Designing an antibody Fv against excisionase

The target was an excisionase, or possibly one domain of it, with this sequence: MTEPTLNMDNAPDVLTVEQMRKILGIGRTAAYEVVRRGKIRTIRAGRLIKVPKLALIEVLKQGAIL

The site combined an extended stretch near the target's N terminus, a helix and the loop leaving it, and a largely hydrophobic surface toward the C terminus. Every structure here came from a model, and the effects on binding were predicted from those modelled interfaces rather than measured.

The starting heavy chain (HC) and light chain (LC) variable domains were: VH: QVQLVQSGAEVKKPGSSVKVSCKASGGTFSDSQVSWVRQAPGQGLEWMGWIVPEVNFVNYAQKFQGRVIITADESSNTAYMELNSLKSEDTAVYYCAKVTFEYDDGRGYDDDGALDIWGQGTMVTVSS VL: DIVLTQTPLSLPVSLGDQASISCRSSQSVDPELGYNYPHWYLQKPGQSPKLLIYKVSNRASGVPDRFSGSGSGTDFTLKISRVEAEDLGVYFCSQYNPSQGYTFGAGTKLELK

In silico complex, binder last:
């Protein structure tokens, strides 16, 4: 059980994978595995992978990133 | 090499607030997650919260919810922790500490949120 | 809630001894996502904590090879092959989870007999 107390009012609505991993506090390899395995919803723009802020918040509120 | 330099010791009365600063020198906060951790005299380490300054994303420990405000000013390379409604049990050394994420240059920086650089600590004494 | 239980809380040694410190976590490591791996810190008297071992077994920069970490699941160990005077202080294990933040063990004081 985890009840994170997040404040992201001034955070961008869309984040890069590098920004996501800094929030998650995980390494680059693990971050791209999260994306590759579909553990978080992403948006692709060509070769760029973007992470919606709301998708990241939902993962953090669940207390697990699978 | 990044160093974290914190503001000086403070003596406060119960019911007041304290705001501790943590400035990065020799680098920036843009590649980091910054935590605040405190240590009461003779006690262990207690996590208070973290901020990712680049995106202004903050997570607070449940114990401090409603009393702690963590902010950062990326242009001045400074993070802040403000603790309100101080009590005598808030007497502690307050540390800022950061995770440095691995870059492609092969330096062995930490995965999984290990705090690899710590400030010198700021003693906050709350006394009536 | 993650709980980290360190044993022993006090470890008296002679210089040159081998030392072993245990950290038991209430929550298992997730090897696929890299969460909950323990880290080890050393706090010498009057100093800030310093990262010693990250992700179970990786030595931080400048840490001598007499320090080693091991373990899996919920049971982790820090070993010092030959204790030197500069190794004295309090050792903390820690885990990080993005939702729960950092958890620290109570510490193990390595001190001379």
């Amino acid at each position: 059980m985890t009840e994170p107390t997040l404040n992201m009012d001034n955070a961008p609505d869309v984040l890069t994978v590098e920004q996501m991993r800094k929030i998650l506090g995980i390494g680059r390899t693990a971050a791209y595995e999260v994306v590759r395995r579909g553990k978080i919803r992403t948006i692709r723009a060509g070769r760029l992978i973007k992470v919606p802020k709301l998708a990241l918040i939902e993962v953090l509120k669940q207390g697990a990133i699978l | 090499q990044v160093q974290l330099v914190q503001s000086g010791a403070e003596v406060k009365k119960p019911g007041s607030s304290v705001k501790v600063s943590c400035k990065a020198s020799g680098g920036t906060f843009s590649d980091s997650q910054v935590s605040w951790v405190r240590q009461a005299p003779g006690q262990g380490l207690e996590w208070m919260g973290w901020i990712v300054p680049e995106v202004n994303f903050v997570n607070y420990a449940q114990k401090f919810q409603g009393r702690v405000i963590i902010t950062a000013d990326e242009s001045s390379n400074t993070a802040y922790m403000e603790l309100n409604s101080l009590k005598s049990e808030d007497t502690a050394v307050y540390y800022c500490a950061k995770v440095t994420f691995e870059y492609d240059d092969g330096r062995g920086y930490d995965d999984d949120g290990a705090l690899d650089i710590w400030g010198q600590g700021t003693m906050v004494t709350v006394s009536s | 809630d993650i709980v980290l239980t360190q044993t022993p809380l006090s470890l008296p040694v002679s210089l040159g001894d081998q030392a072993s410190i245990s950290c038991r976590s209430s929550q298992s490591v997730d090897p696929e996502l890299g969460y909950n791996y323990p880290h080890w810190y050393l706090q010498k008297p009057g100093q800030s904590p310093k990262l010693l071992i990250y992700k179970v077994s990786n030595r931080a920069s400048g840490v001598p090879d007499r320090f080693s970490g091991s373990g899996s699941g919920t049971d982790f160990t820090l070993k010092i092959s030959r204790v030197e005077a500069e190794d004295l202080g309090v050792y903390f294990c820690s885990q990080y989870n993005p939702s729960q933040g950092y958890t620290f063990g109570a510490g193990t004081k390595l001190e001379l007999k």

Numbering is sequential along each chain and follows no antibody scheme. At the start, CDR-H2 and the adjoining framework paired their backbone with target Thr5 and Asn7, while HC Trp50, Val52, Val55 and Phe57 gathered around target Ile23. HC Glu54 formed a salt bridge with target Lys22. CDR-H3 lay by target Gly25, and the LC loops reached toward the target's C terminus.

The first candidate carried LC Tyr35Phe, removing the hydroxyl from a CDR-L1 ring that rested on target Ile26. Under this mutation, the predicted interface became neither stronger nor weaker, so the starting design remained the baseline. The phenylalanine kept target Ile26 and added Ile65, and LC Ser99 picked up target Leu60. The hydroxyl apparently mattered little.

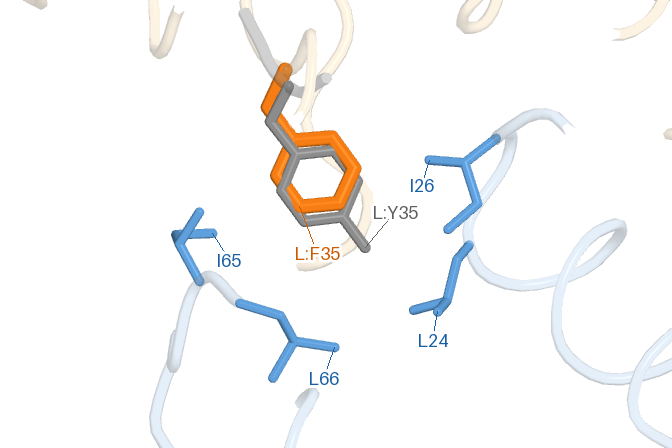
LC Tyr35Phe near target Ile26 and Ile65, with the old side chain in gray, the new one in orange and target residues in blue. Here and below, any dashes link polar atoms that lie close in one sampled model; some don't hold up in repeat predictions, and the text doesn't count them.

The next candidate paired HC Glu102Gly with LC Asp30Asn. The glutamate, in CDR-H3, had no lasting contact with the target, and the aspartate, in CDR-L1, only grazed target Ile65. The modelled grip tightened, and this became the baseline. Neither new residue made additional contacts, although LC Pro98 now met target Ile65 and HC Gln65 lost its hydrogen bond to target Thr5. Those changes hardly explained the gain. Shedding two negative charges or freeing CDR-H3 may have helped, but neither mutation could be credited alone.

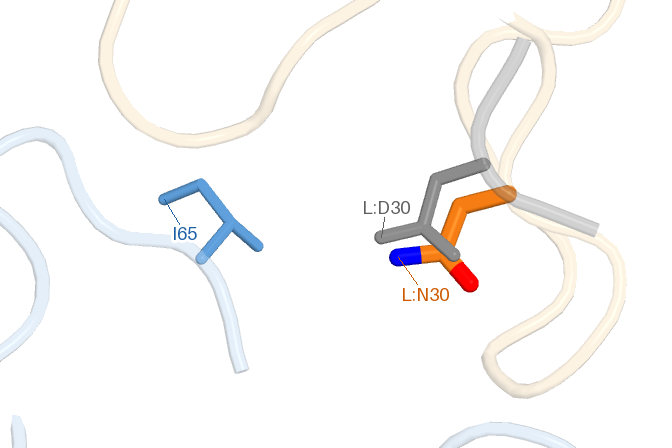
LC Asp30Asn beside target Ile65.

HC Val55Ile and HC Phe57Trp then enlarged two CDR-H2 side chains. The valine sat among target Pro12, Leu15, Gln19 and Ile23, and the phenylalanine against target Leu6, Met8, Ile23 and Leu60. Predicted affinity turned out far lower, and the pair was dropped. No reliable pose emerged, so there were no new contacts to read. Both mutations preserved hydrophobic character, which suggested that this patch lacked room for one or both.

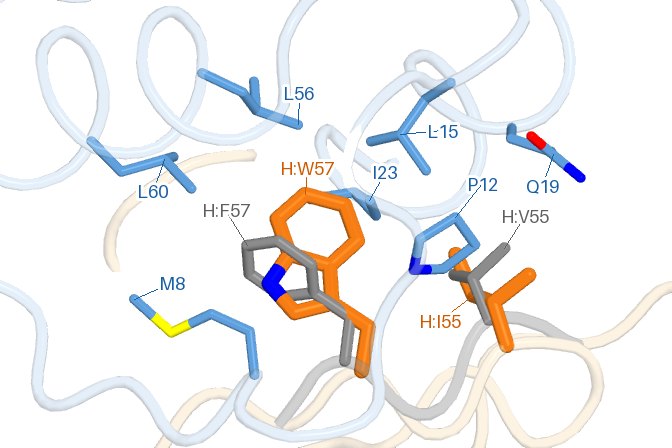
HC Val55Ile and Phe57Trp laid onto the baseline pose, with target Met8, Pro12, Leu15, Ile23 and Leu60.

HC Gln33Asn shortened a CDR-H1 side chain that hydrogen-bonded to the backbone of target Lys22 and Ile23. The computed interface became weaker, and the glutamine stayed. Asparagine merely brushed target Lys22, and nearby HC Val52, Glu54 and Val55 each lost a contact. With one methylene fewer, the amide probably could not reach the backbone at the end of the target helix.

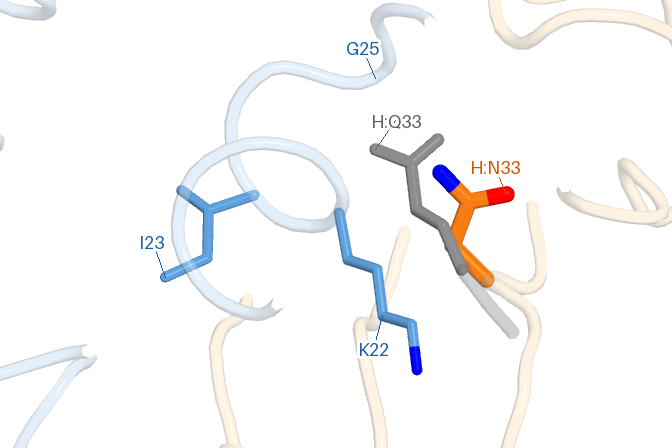
HC Gln33Asn with target Lys22, Ile23 and Gly25.

Another CDR-H2 candidate combined HC Val55Arg with HC Val58Leu. The first valine occupied the patch around target Pro12 and Leu15, while the second made a main-chain hydrogen bond with target Asn7. The predicted grip loosened sharply, and the baseline stood. The complex could not be placed with confidence. A long, charged arginine on a mostly nonpolar patch seemed the likelier cause, though the leucine was never tested separately.

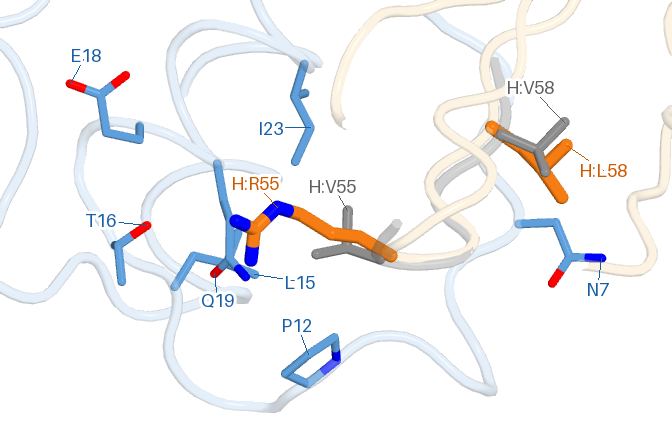
HC Val55Arg and Val58Leu laid onto the baseline pose, with target Asn7, Pro12, Leu15, Gln19 and Ile23.

HC Val58Ala came together with LC Asn30Gly. The valine held target Asn7 through its backbone, and the asparagine lay at the very edge of target Ile65. Computed affinity turned out higher, and both mutations entered the baseline. Alanine preserved the backbone bond, so that bond did not require valine. HC Tyr60 now leaned on target Asn7, HC Glu54 settled against target Gln19, and LC Tyr96 bonded to the backbone of target Ile23, while LC Gly30 and Pro98 were clear of target Ile65. One or both smaller residues may have let the surrounding loops seat more closely.

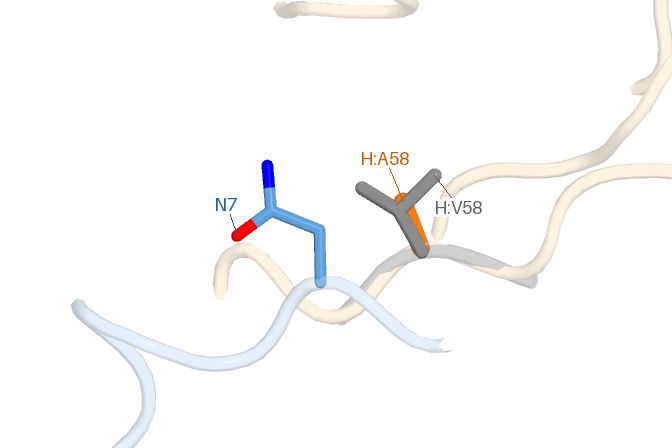
HC Val58Ala beside target Asn7.

The following candidate carried HC Asp31Glu and HC Asn59Leu. The CDR-H1 aspartate only just reached target Lys22, and the CDR-H2 asparagine bonded to the backbone of target Thr5 and touched Leu6. The modelled interface was about as strong as before, and neither mutation was kept. Glutamate formed a salt bridge with target Lys22, and leucine moved onto target Leu60. The pose shifted, with HC Trp50 exchanging target Ile23 for Leu60 and HC Gln33 exchanging the backbone of target Lys22 for that of Leu24. Gains and losses plausibly cancelled.

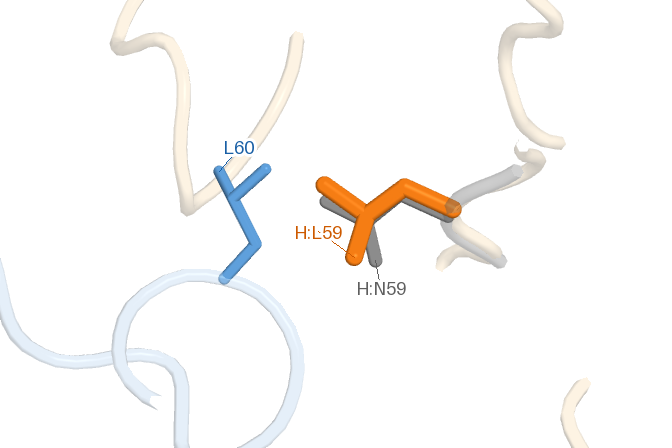
HC Asn59Leu by target Leu60, with the earlier binder laid onto the new pose.

HC Val55Asn, on its own, put a polar amide of similar size where valine met target Pro12, Leu15, Gln19 and Ile23. The variant's predicted grip loosened greatly, and it was set aside. It gave no trustworthy pose. Bulk was a poor explanation here; more likely, the amide would have had to give up water without finding enough hydrogen-bond partners on that patch.

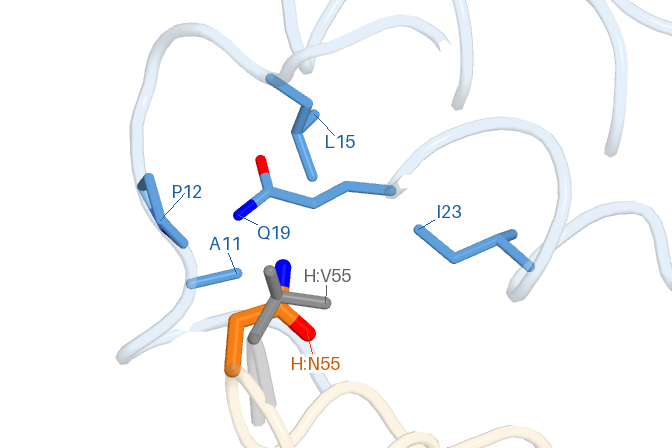
HC Val55Asn laid onto the baseline pose, among target Ala11, Pro12, Leu15, Gln19 and Ile23.

HC Gly102Leu and LC Gly34Ser gave side chains to two loop glycines. The first skimmed target Arg21, and the second had no persistent target contact. Predicted affinity came out lower, so both glycines stayed. Neither replacement engaged the target. LC Tyr96 switched its hydrogen bond from the backbone of target Ile23 to that of Leu24, and LC Ser99 lost its bond to the backbone of target Leu60 while gaining packing there. The effect was probably indirect, through loop shapes that glycine permits, and could have come from either mutation.

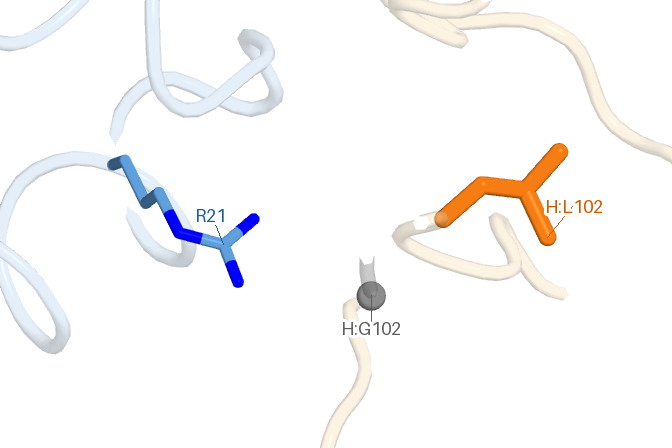
HC Gly102Leu near target Arg21.

HC Val55Trp placed a large aromatic ring at the valine's seat between target Pro12, Leu15, Gln19 and Ile23. Under this mutation, the computed interface became weaker, and valine was retained. Tryptophan reached target Asn10 and Ala11 but gave up Leu15, and the pose moved. New contacts formed around target Gly27 and Ala30, while HC Gln33 and Val52 lost target Lys22 and HC Glu54 lost its hydrogen bond to target Gln19. The ring seemed to fit only by displacing its neighbours, suggesting that this position needed to be compact as well as nonpolar.

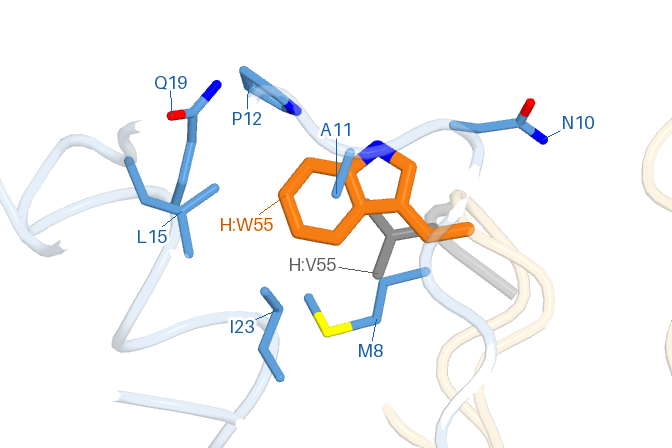
HC Val55Trp with target Asn10, Ala11, Pro12, Leu15, Gln19 and Ile23, the earlier binder laid onto the new pose.

HC Val52Gly was paired with HC Asp112Leu. The valine pressed against target Lys22 and Ile23, whereas the CDR-H3 aspartate lightly touched target Gly25. The modelled grip slackened, leaving the baseline unchanged. Glycine scarcely reached target Ile23, and leucine made only glancing contact with target Gly25 and Gly27. The pose shifted, and HC Glu54 came away from target Gln19. Lost valine packing was a plausible cause, though the leucine may have contributed.

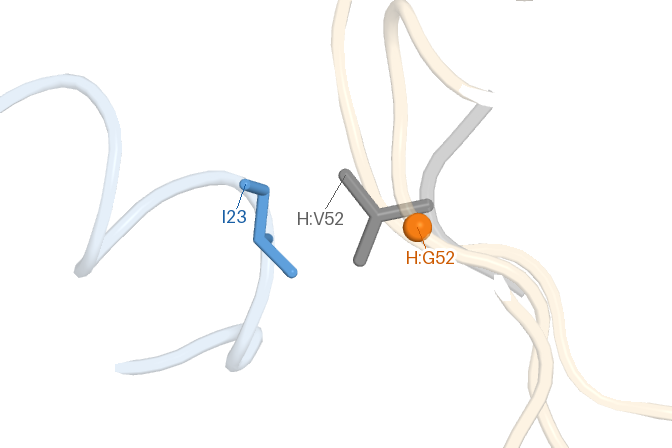
HC Val52Gly beside target Ile23, with the earlier binder laid onto the new pose.

HC Asp104Tyr replaced a CDR-H3 carboxylate that, in the baseline, hydrogen-bonded to both the backbone and side chain of target Thr29. Computed affinity turned out lower, and the aspartate was kept. Tyrosine found no stable contact, and HC Gln33 lost its bond to the backbone of target Ile23. The bulky ring presumably could not reproduce the short polar link, and extra LC packing on target Leu60, Ile65 and Leu66 did not compensate.

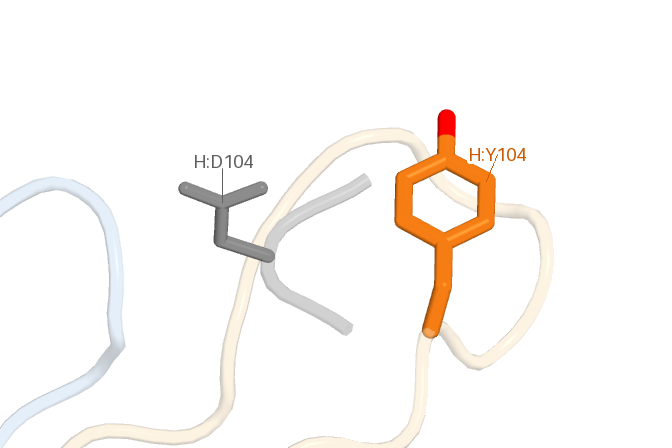
HC Asp104Tyr, with the earlier binder laid onto the new pose and no target residue near enough to draw.

LC Gln100Phe changed a CDR-L3 residue that had only fleeting contact with target Met1 and Thr2. The predicted interface became stronger, and this candidate became the baseline. The ring lay against target Gly63, where the absence of a side chain leaves the backbone accessible. Its neighbours also engaged: LC Asn97 bonded to the backbone of target Gly63, LC Pro98 met target Ala64, and LC Ser99 met target Pro4, although HC Gln62 lost target Thr2. The phenylalanine probably helped settle the whole loop against the target's C-terminal segment.

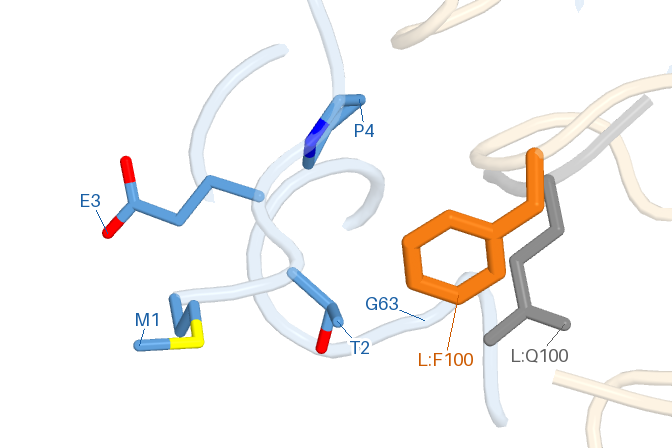
LC Gln100Phe with target Met1, Thr2, Pro4 and Gly63.

LC Asn97Gln lengthened the amide that bonded to the backbone of target Gly63. The variant's computed grip loosened markedly, and asparagine stayed. Glutamine held no regular contact, LC Tyr96 lost its bond to target Ile23, and LC Ser99 lost target Gly63 and Ala64. One extra methylene apparently misplaced the amide and disturbed the loop around it.

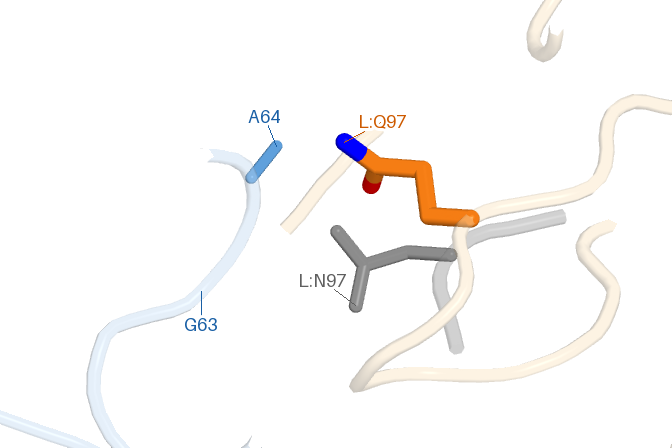
LC Asn97Gln beside target Gly63 and Ala64.

HC Asp112His was combined with LC Ser99Gln. By now the aspartate shared a main-chain hydrogen bond with target Gly25, and the serine nestled against target Pro4, Leu60 and Gly63 while bonding to the backbone of Leu60 and Ala64. Predicted affinity fell a long way, and both mutations were discarded. Histidine disengaged from the target. Glutamine kept target Pro4 and Gly63 but traded the serine's bonds for one to the backbone of target Lys61, and LC Asn97 and Pro98 lost target Gly63 and Ala64, respectively. New HC bonds to target Thr5 did not offset this. Crowding in CDR-L3 was a reasonable explanation, but the histidine's share was unknown.

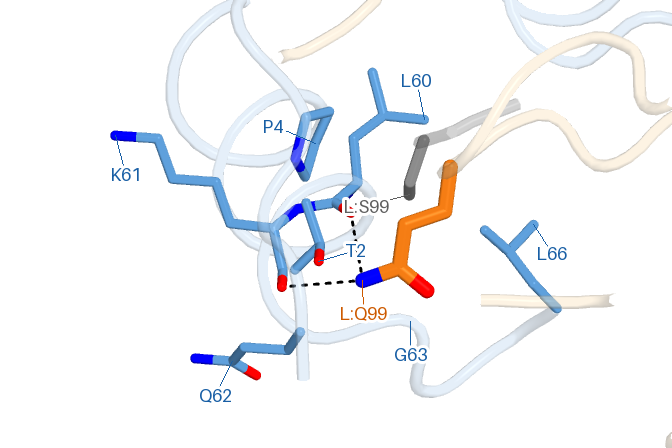
LC Ser99Gln with target Pro4, Leu60, Lys61 and Gly63.

LC Pro98Phe replaced a CDR-L3 proline resting on target Leu24 and Ala64. The modelled interface became weaker, and proline was retained. Phenylalanine kept both contacts and added target Val59, Leu60, Gly63 and Ile65, but LC Ser99 and Phe100 came off target Gly63, and the serine lost its bond to target Ala64. The ring's wider reach seemed to come at its neighbours' expense, perhaps also because the loop had lost proline's rigidity.

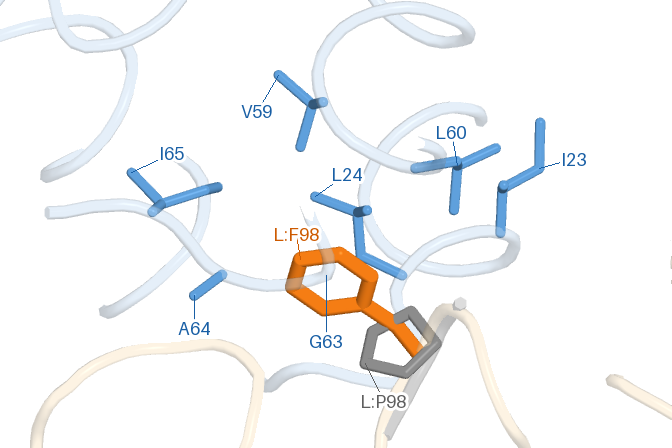
LC Pro98Phe among target Leu24, Val59, Leu60, Gly63, Ala64 and Ile65.

The best design overall carried HC Val58Ala, HC Glu102Gly, LC Asp30Gly (by way of asparagine) and LC Gln100Phe. It was predicted to bind far better than the start, with a confidently modelled interface. Its sequences were: VH: QVQLVQSGAEVKKPGSSVKVSCKASGGTFSDSQVSWVRQAPGQGLEWMGWIVPEVNFANYAQKFQGRVIITADESSNTAYMELNSLKSEDTAVYYCAKVTFGYDDGRGYDDDGALDIWGQGTMVTVSS VL: DIVLTQTPLSLPVSLGDQASISCRSSQSVGPELGYNYPHWYLQKPGQSPKLLIYKVSNRASGVPDRFSGSGSGTDFTLKISRVEAEDLGVYFCSQYNPSFGYTFGAGTKLELK

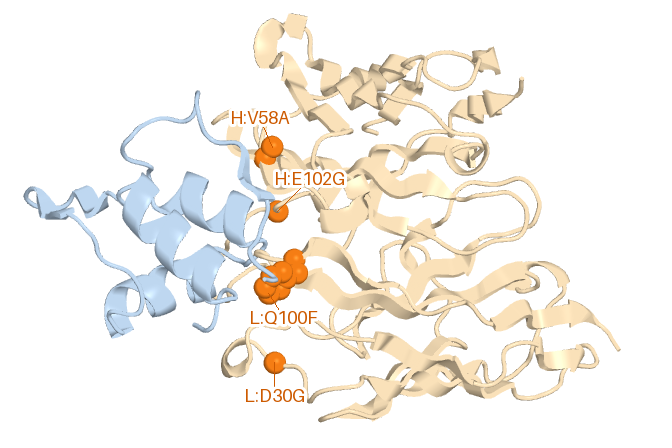
The final complex, with the target in pale blue, the binder in pale orange and side chains that differ from the start as orange spheres.

Taken together, the predictions favored a binder with a closely fitted hydrophobic cluster around target Ile23 and Leu15, supplied by HC Trp50, Val52, Val55 and Phe57. The evidence was clearest at HC 55, where compact, nonpolar valine outperformed both a polar and a bulky replacement. Around this cluster, they favored polar groups with enough reach for the target's backbone and no excess: glutamine at HC 33, asparagine at LC 97 and, less certainly, serine at LC 99. HC Glu54 paired with target Lys22, and the HC backbone at 58 and 60 paired with the target's N-terminal strand. Aspartate was preferred to tyrosine at HC 104, although its link to target Thr29 was not among the final contacts.

Against the target's C-terminal segment, the predictions favored proline at LC 98 and phenylalanine at LC 100. Small residues at HC 58, HC 102 and LC 30 accompanied gains, though only in paired mutations. What they disfavored was polarity or added bulk in the CDR-H2 hydrophobic cluster, a change in the length of the amides at HC 33 and LC 97, and large side chains that won contacts for themselves while pulling their neighbours off the target.